A tyrosine, set on a strand with its backbone open to hydrogen bonding and acidic residues on either side, marks this site on the bacterial antirestriction protein ArdA.

Target sequence: IDEYTPIEEINRLCGLAEELEGTPVGEVASEIQHAFFNSFEEMVEHVDDIIYYPDCNDMSDVAYYLIVEAGDLGEVPEHLKTYIDFDACGRDLEIGGNYLVTSRGVFELM

The starting design, a helical minibinder of 76 residues: MSAAERRRARVESLRARILASIEAYRQSRDPGDRDRYRRRAYRLFHKAFRQLAGYLTDEDRRDFQRLQRDFERLVQ

Predicted complex (target, then binder):
């Protein structure tokens, strides 16, 4: 339909892809693309829907961060934190959401 | 579009998405929907302050901090 779309789109996508260079998403881009997207172009177009958890090595870490630090359940008294089963919470997050655990941390597609 | 223009556009898009999530939270009557929009807003604030912090001007940062405080009062 649009004779000039491929060149303009390639330039736009190249500009967006350059923004990924040196970022955590860029470092594991193939894993992210295969986990969440049908193409590299689709991934680049939706990069701002990807949340990165650098300090998390597994889903239990993500659950801890979201509950304790990010306040997903409101403020949790410190003495009650030891009663929360973060492994179970992490499993529930993984079932109910779009997460990818990598050597660079955990990524979420929101 | 220049790199600077792309960064500005990303910050403006983030602001719009935060505002939309907050408004969706305000308008939702269903507890599940409210919980979903609350979590979405928190993730967008995480993106602003932890992932895109270097793209924020002093004015942007103050505005996002104000939005976050206002939102925290709204959900409490």

All structures and binding outcomes here were computed, not measured. Each mutant was made from, and compared with, the best design so far, called the baseline.

## Mutant 1: Lys47His

Lys47, on binder helix 2, lay against ArdA's Asp48 and Ile51 and hydrogen-bonded to its Ile50 backbone. With histidine there, predicted affinity was far lower. The model could not place the binder reliably, perhaps because the shorter side chain missed that backbone bond.

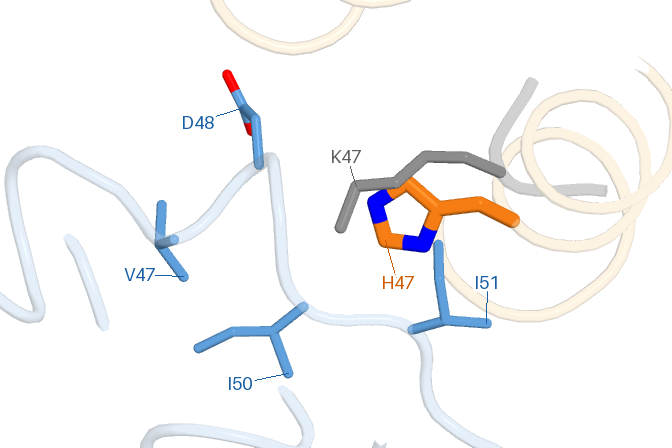
Lys47His, with the old side chain gray, the new one orange, and target Val47, Asp48, Ile50 and Ile51 blue. In every panel, a dashed line is a polar contact in that particular model; the text follows the consensus of the predictions, so the two can differ.

## Mutant 2: His46Val + Gln51Phe

On helix 2, His46 touched target Ile51 and hydrogen-bonded to ArdA's Tyr65 and Tyr52 backbone, while Gln51 rested on that same Tyr52. The pair scored far below the baseline. No dependable complex emerged. Valine cannot make histidine's hydrogen bonds, but either substitution could have been responsible.

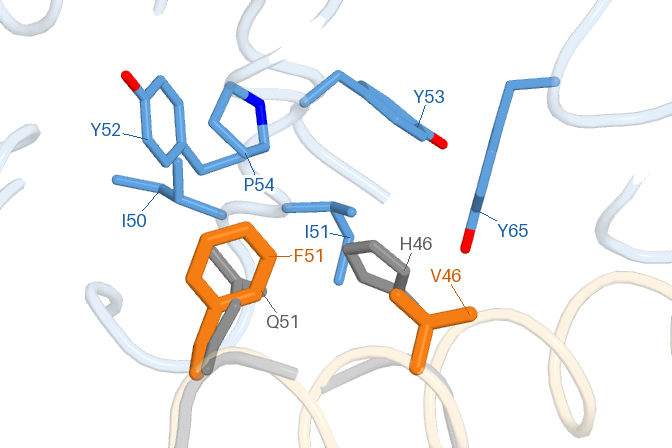
His46Val + Gln51Phe laid onto the earlier pose, beside target Ile51, Tyr52 and Tyr65.

## Mutant 3: Arg39Lys + Gln51Phe

Arg39, also on helix 2, leaned on ArdA's loop residue Asp72, and Gln51 on its Tyr52. This mutant was far less likely to bind, by the model, and its placement was uncertain. Suspicion fell on the recurring, bulky phenylalanine, though it was never tested alone.

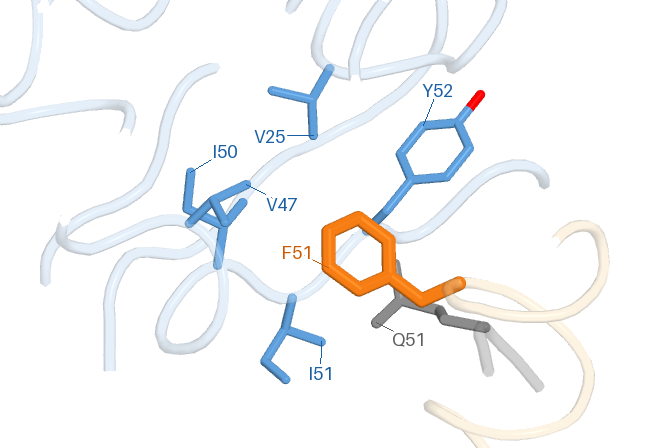
Gln51Phe near target Ile50, Ile51 and Tyr52.

## Mutant 4: Lys47Asn

A short amide replaced the lysine that reached ArdA's Ile50 backbone. The result was expected to be a much weaker binder. It had no settled pose, plausibly for want of reach.

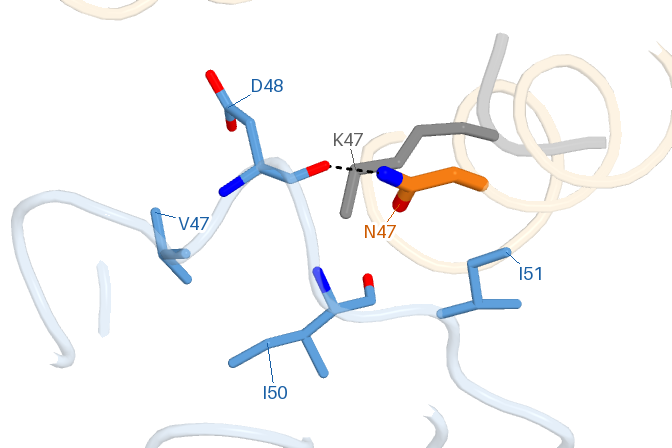
Lys47Asn beside target Asp48, Ile50 and Ile51.

## Mutant 5: Tyr42Leu

Tyr42, on helix 2, only grazed the target loop from Ala70 to Asp72. Leucine scored above the baseline and was carried forward. Its contact was just as light, but binder Arg38 gained a hydrogen bond to the target's Gly71 backbone. At ArdA's Glu19, binder Arg6 added packing and binder Tyr55 lost its hydrogen bond. A smaller side chain may have seated the helix better.

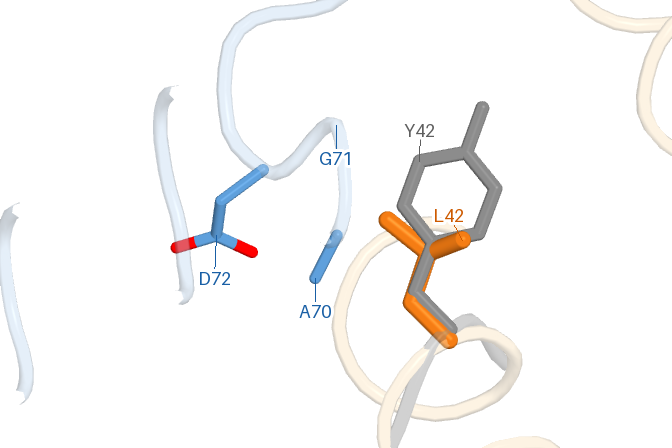
Tyr42Leu beside target Ala70, Gly71 and Asp72.

## Mutant 6: Leu42Tyr + Asp63Glu

Leu42 skimmed that loop, and Asp63, on helix 3, had no lasting contact with ArdA. Predicted affinity was lower after the two substitutions. The restored tyrosine pressed on target Gly71 and Asp72, while Glu63 stayed clear. Given mutant 5, the reversion was the likelier cause, despite its closer contact.

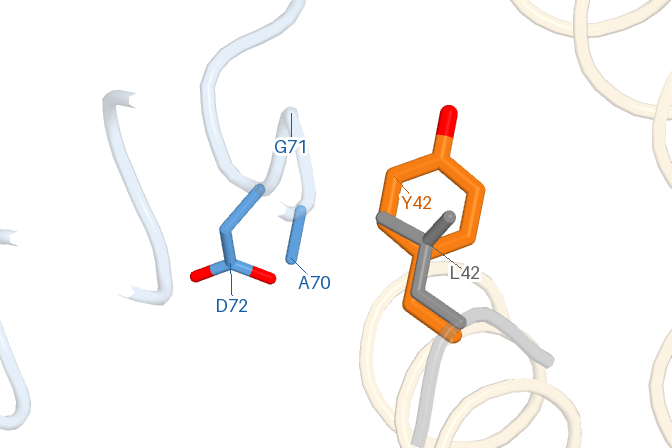
Leu42Tyr beside target Ala70, Gly71 and Asp72.

## Mutant 7: Arg40Ile

Arg40, on helix 2, brushed target Met110. The isoleucine mutant scored below the baseline. It made no steady contact there, though so small a loss hardly explained the drop.

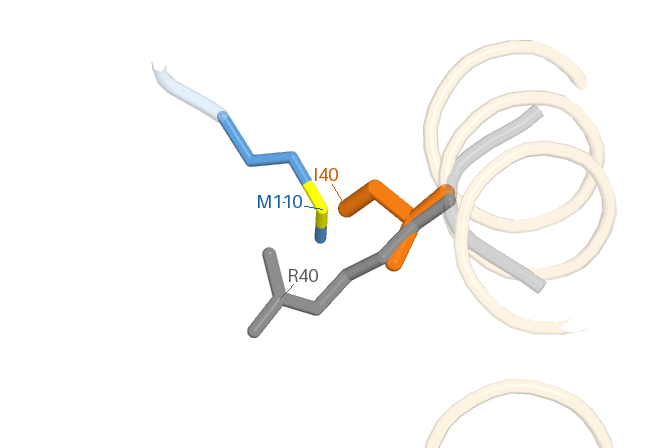
Arg40Ile near target Met110.

## Mutant 8: Glu72Arg

The binder's Glu72, on helix 3, had no regular partner on ArdA. Reversing its charge left predicted affinity essentially unchanged, and the baseline stood. Arginine just reached target Glu69, probably too loosely to matter.

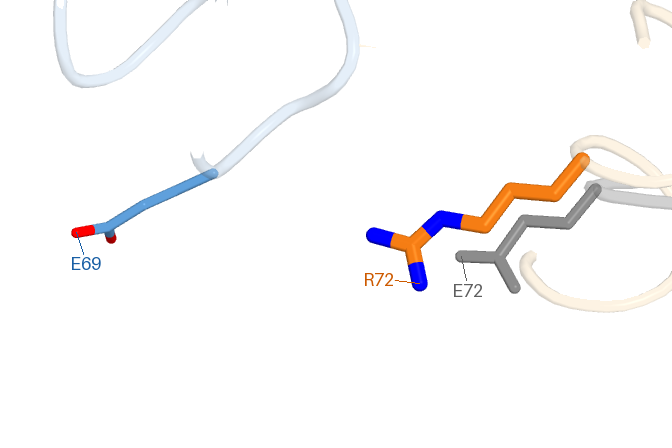
Glu72Arg near target Glu69.

## Mutant 9: Lys47His

With Leu42 in place, Lys47 still met target Asp48, Ile50 and Ile51. By the model, histidine made binding much less likely. The pose was again unresolved, consistent with a need for lysine's reach or charge in this setting.

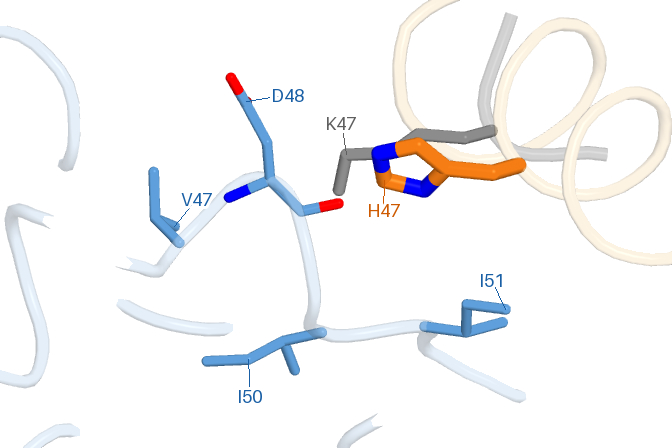
Lys47His beside target Asp48, Ile50 and Ile51.

## Mutant 10: Arg39Lys + Arg40Ile

Arg39 rested on target Asp72, and Arg40 lightly touched target Met110. Together the substitutions gave higher predicted affinity and became the baseline. Both new residues kept those contacts, and binder Leu42 settled onto target Gly71, although binder Arg6, Arg10 and Arg43 each lost an interaction. Since Ile40 alone had hurt, Lys39 apparently made the difference in this pairing, for reasons the contacts left unclear.

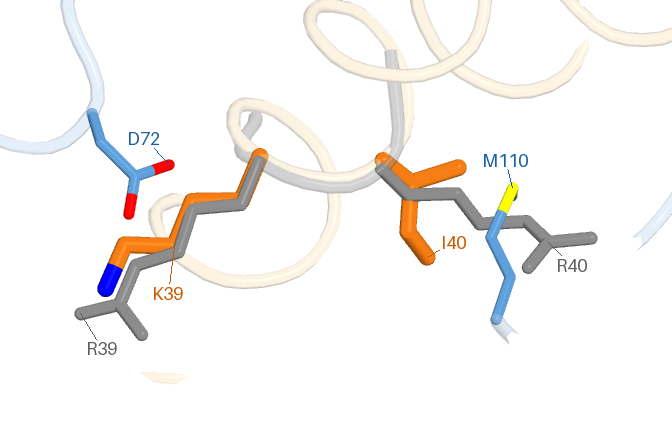
Arg39Lys + Arg40Ile with target Asp72 and Met110.

## Mutant 11: Lys47Asn

In the new baseline, Lys47 retained its bond to ArdA's Ile50 backbone. Asparagine scored far below it. No trustworthy pose was found, again suggesting that a small amide could not cover target Asp48 and Ile51.

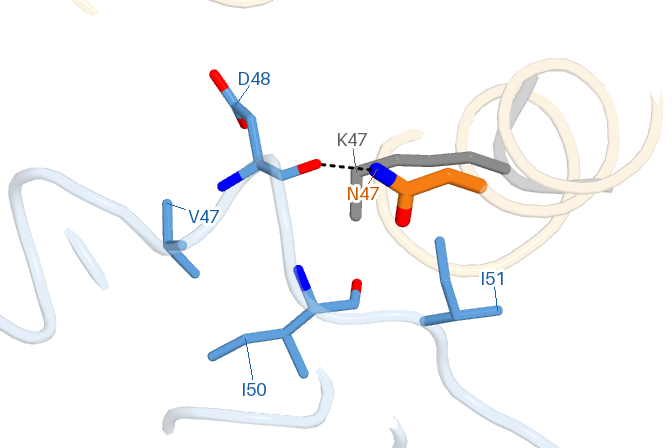
Lys47Asn near target Asp48, Ile50 and Ile51.

## Mutant 12: Gln51Asn

Gln51 by now hydrogen-bonded to the target backbone at Ile50 and Tyr52 and lay against ArdA's Ile51 and Tyr52. Shortened by one methylene, the mutant was expected to be a stronger binder and was kept. Asn51 held only the Tyr52 bond and packing, while binder Arg10 recovered a salt bridge to target Glu19. The shorter amide may have let helix 1 sit more favorably.

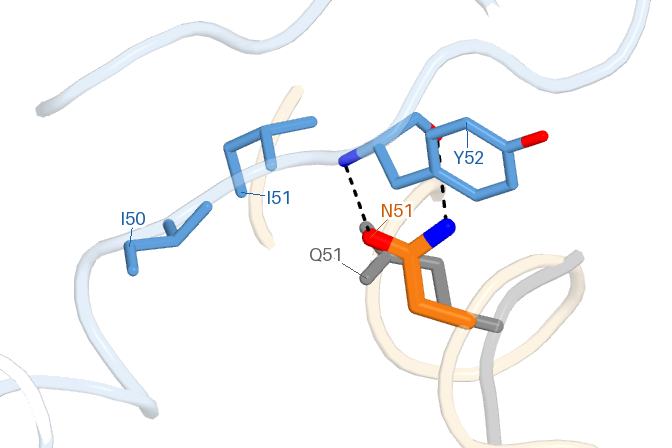
Gln51Asn beside target Ile50, Ile51 and Tyr52.

## Mutant 13: Lys47His + Glu72Arg

Lys47 bonded to the target backbone at Val47 and Ile50 and covered ArdA's Asp48 and Ile51; binder Glu72 remained unengaged. This pair scored above the baseline and replaced it. His47 kept the packing and hydrogen-bonded to target Asp48, while Arg72 grazed target Glu69. Neither substitution had helped alone, so histidine's fit probably depended on Arg72 or on the intervening changes at binder positions 39, 40 and 51.

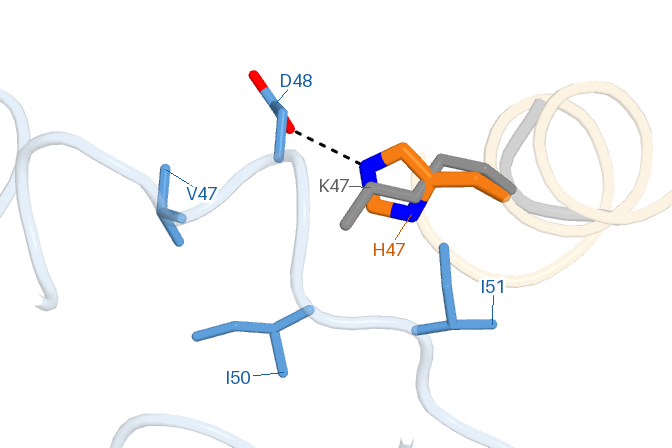
Lys47His with target Val47, Asp48, Ile50 and Ile51.

## Mutant 14: Arg10Gln

From helix 1, Arg10 formed salt bridges with target Glu19 and Asp48. Predicted affinity was much lower with glutamine. It managed only a hydrogen bond to Asp48, and binder His47 lost hold of that residue. A positive charge seemed necessary between the two carboxylates.

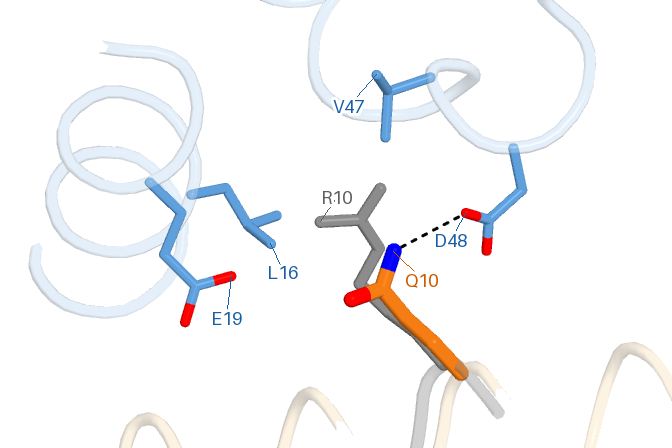
Arg10Gln near target Glu19 and Asp48.

## Mutant 15: Asn51Asp

Asn51 touched target Tyr52 and bonded to its backbone. The aspartate version scored far below the baseline. Both contacts survived, although binder Ile40 left target Met110. The likely cost was a negative charge facing an already acidic surface.

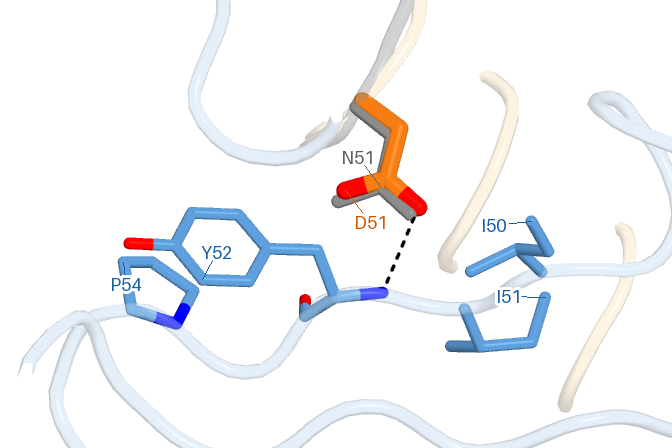
Asn51Asp beside target Ile51, Tyr52 and Pro54.

## Mutant 16: His46Trp

His46 nestled among target Ile51, Tyr53 and Tyr65, hydrogen-bonding to the last and to ArdA's Tyr52 backbone. Tryptophan was expected to make a far weaker binder. It preserved the packing but neither bond, and new contacts to target Glu69 elsewhere did not compensate. This niche appeared to need histidine's polar atoms as well as a ring.

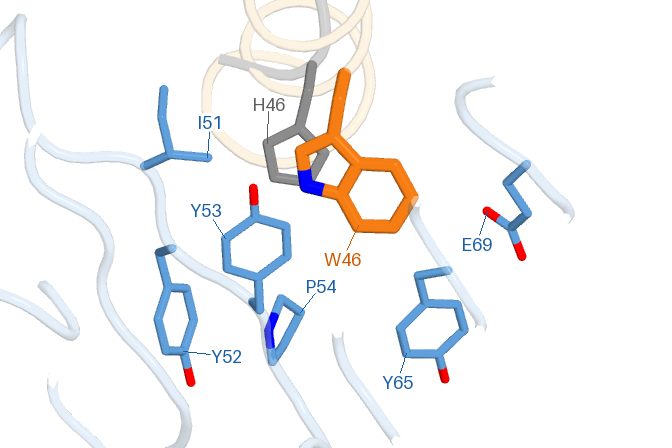
His46Trp among target Ile51, Tyr52, Tyr53 and Tyr65.

## Mutant 17: Arg17Phe

Arg17, on helix 1, paired with target Asp49 and bonded to ArdA's Asp48 backbone. The model judged the mutant far less likely to bind. It found no convincing arrangement, presumably because phenylalanine could supply neither interaction.

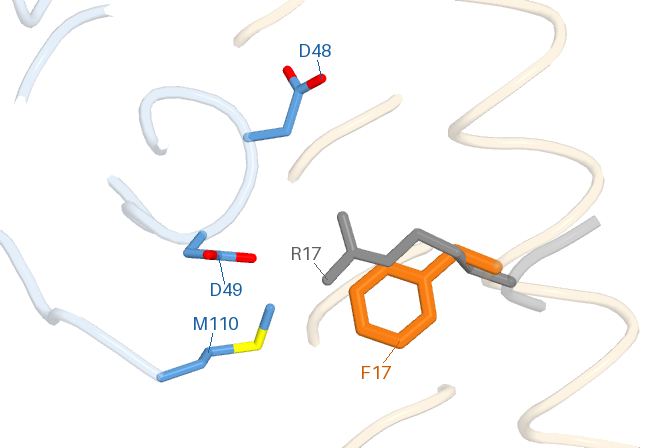
Arg17Phe near target Asp48, Asp49 and Met110.

## Mutant 18: Arg10Glu + Arg50Leu

Arg10 bridged target Glu19 and Asp48, whereas Arg50, on helix 2, merely skirted target Pro54, Asp55 and Tyr65. Predicted affinity was far lower for this pair. The binder shifted, with Leu50 against target Tyr53 and Tyr65 and Glu10 close to target Asp48. Charge repulsion would fit mutant 14, though the leucine's share could not be separated.

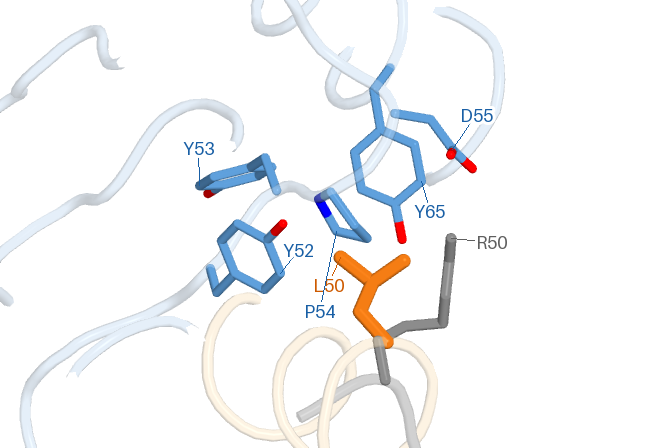
Arg50Leu near target Tyr53, Pro54, Asp55 and Tyr65.

## Mutant 19: Arg17Tyr + Lys39Tyr

Arg17 held target Asp48 and Asp49, and Lys39 lay on target Asp72. With two tyrosines, the design scored far below the baseline and could not be positioned with confidence. Removing positive charges beside aspartates was a plausible cause, but neither substitution was isolated.

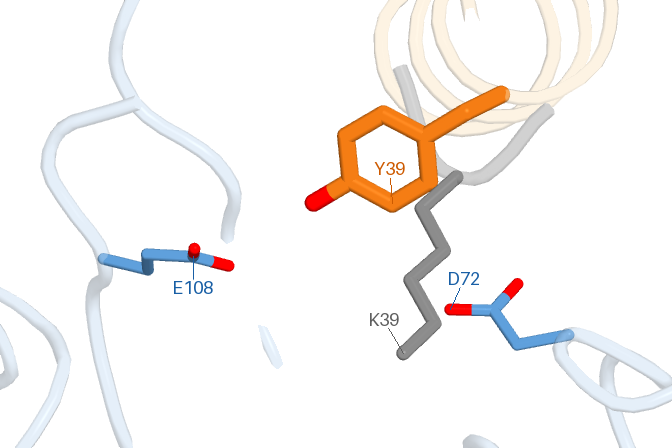
Lys39Tyr near target Asp72 and Glu108.

## The final design

Mutant 13 was the best overall, carrying Arg39Lys + Arg40Ile + Tyr42Leu + Lys47His + Gln51Asn + Glu72Arg. It scored far above the start, with a confidently predicted interface.

Final sequence: MSAAERRRARVESLRARILASIEAYRQSRDPGDRDRYRKIALRLFHHAFRNLAGYLTDEDRRDFQRLQRDFRRLVQ

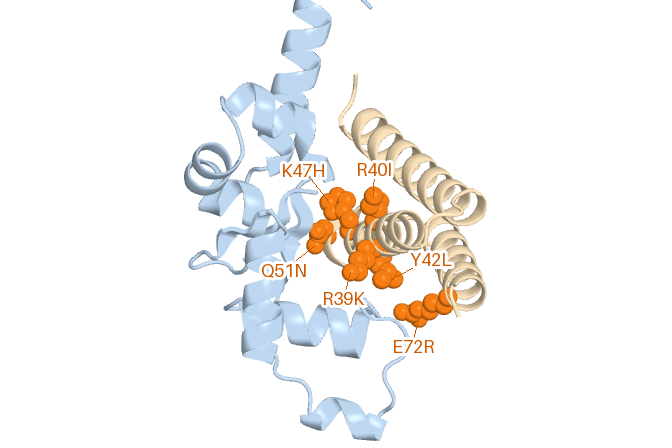
The final complex, with ArdA pale blue, the binder pale orange, and side chains that differ from the start as orange spheres.

## What ArdA wants from a binder

The predictions favored positive charge facing the target's acids. On helix 1, that meant arginine at position 10 for ArdA's Glu19 and Asp48, and at 17 for its Asp49. Binder Arg6 and Arg43 also formed salt bridges, and Arg38 bonded to the target loop, though none was varied.

Along the target strand, the model preferred compact hydrogen-bonding side chains: histidine at binder position 46 and neutral asparagine at 51. Position 47 took lysine, or histidine only alongside the other final substitutions. Toward the edge, leucine was favored over tyrosine at 42, and isoleucine at 40 only when paired with Lys39.

The predictions argued against acids at binder positions 10 and 51, neutral replacements for Arg10 or Arg17, tryptophan at 46, asparagine at 47 and, less certainly, phenylalanine at 51.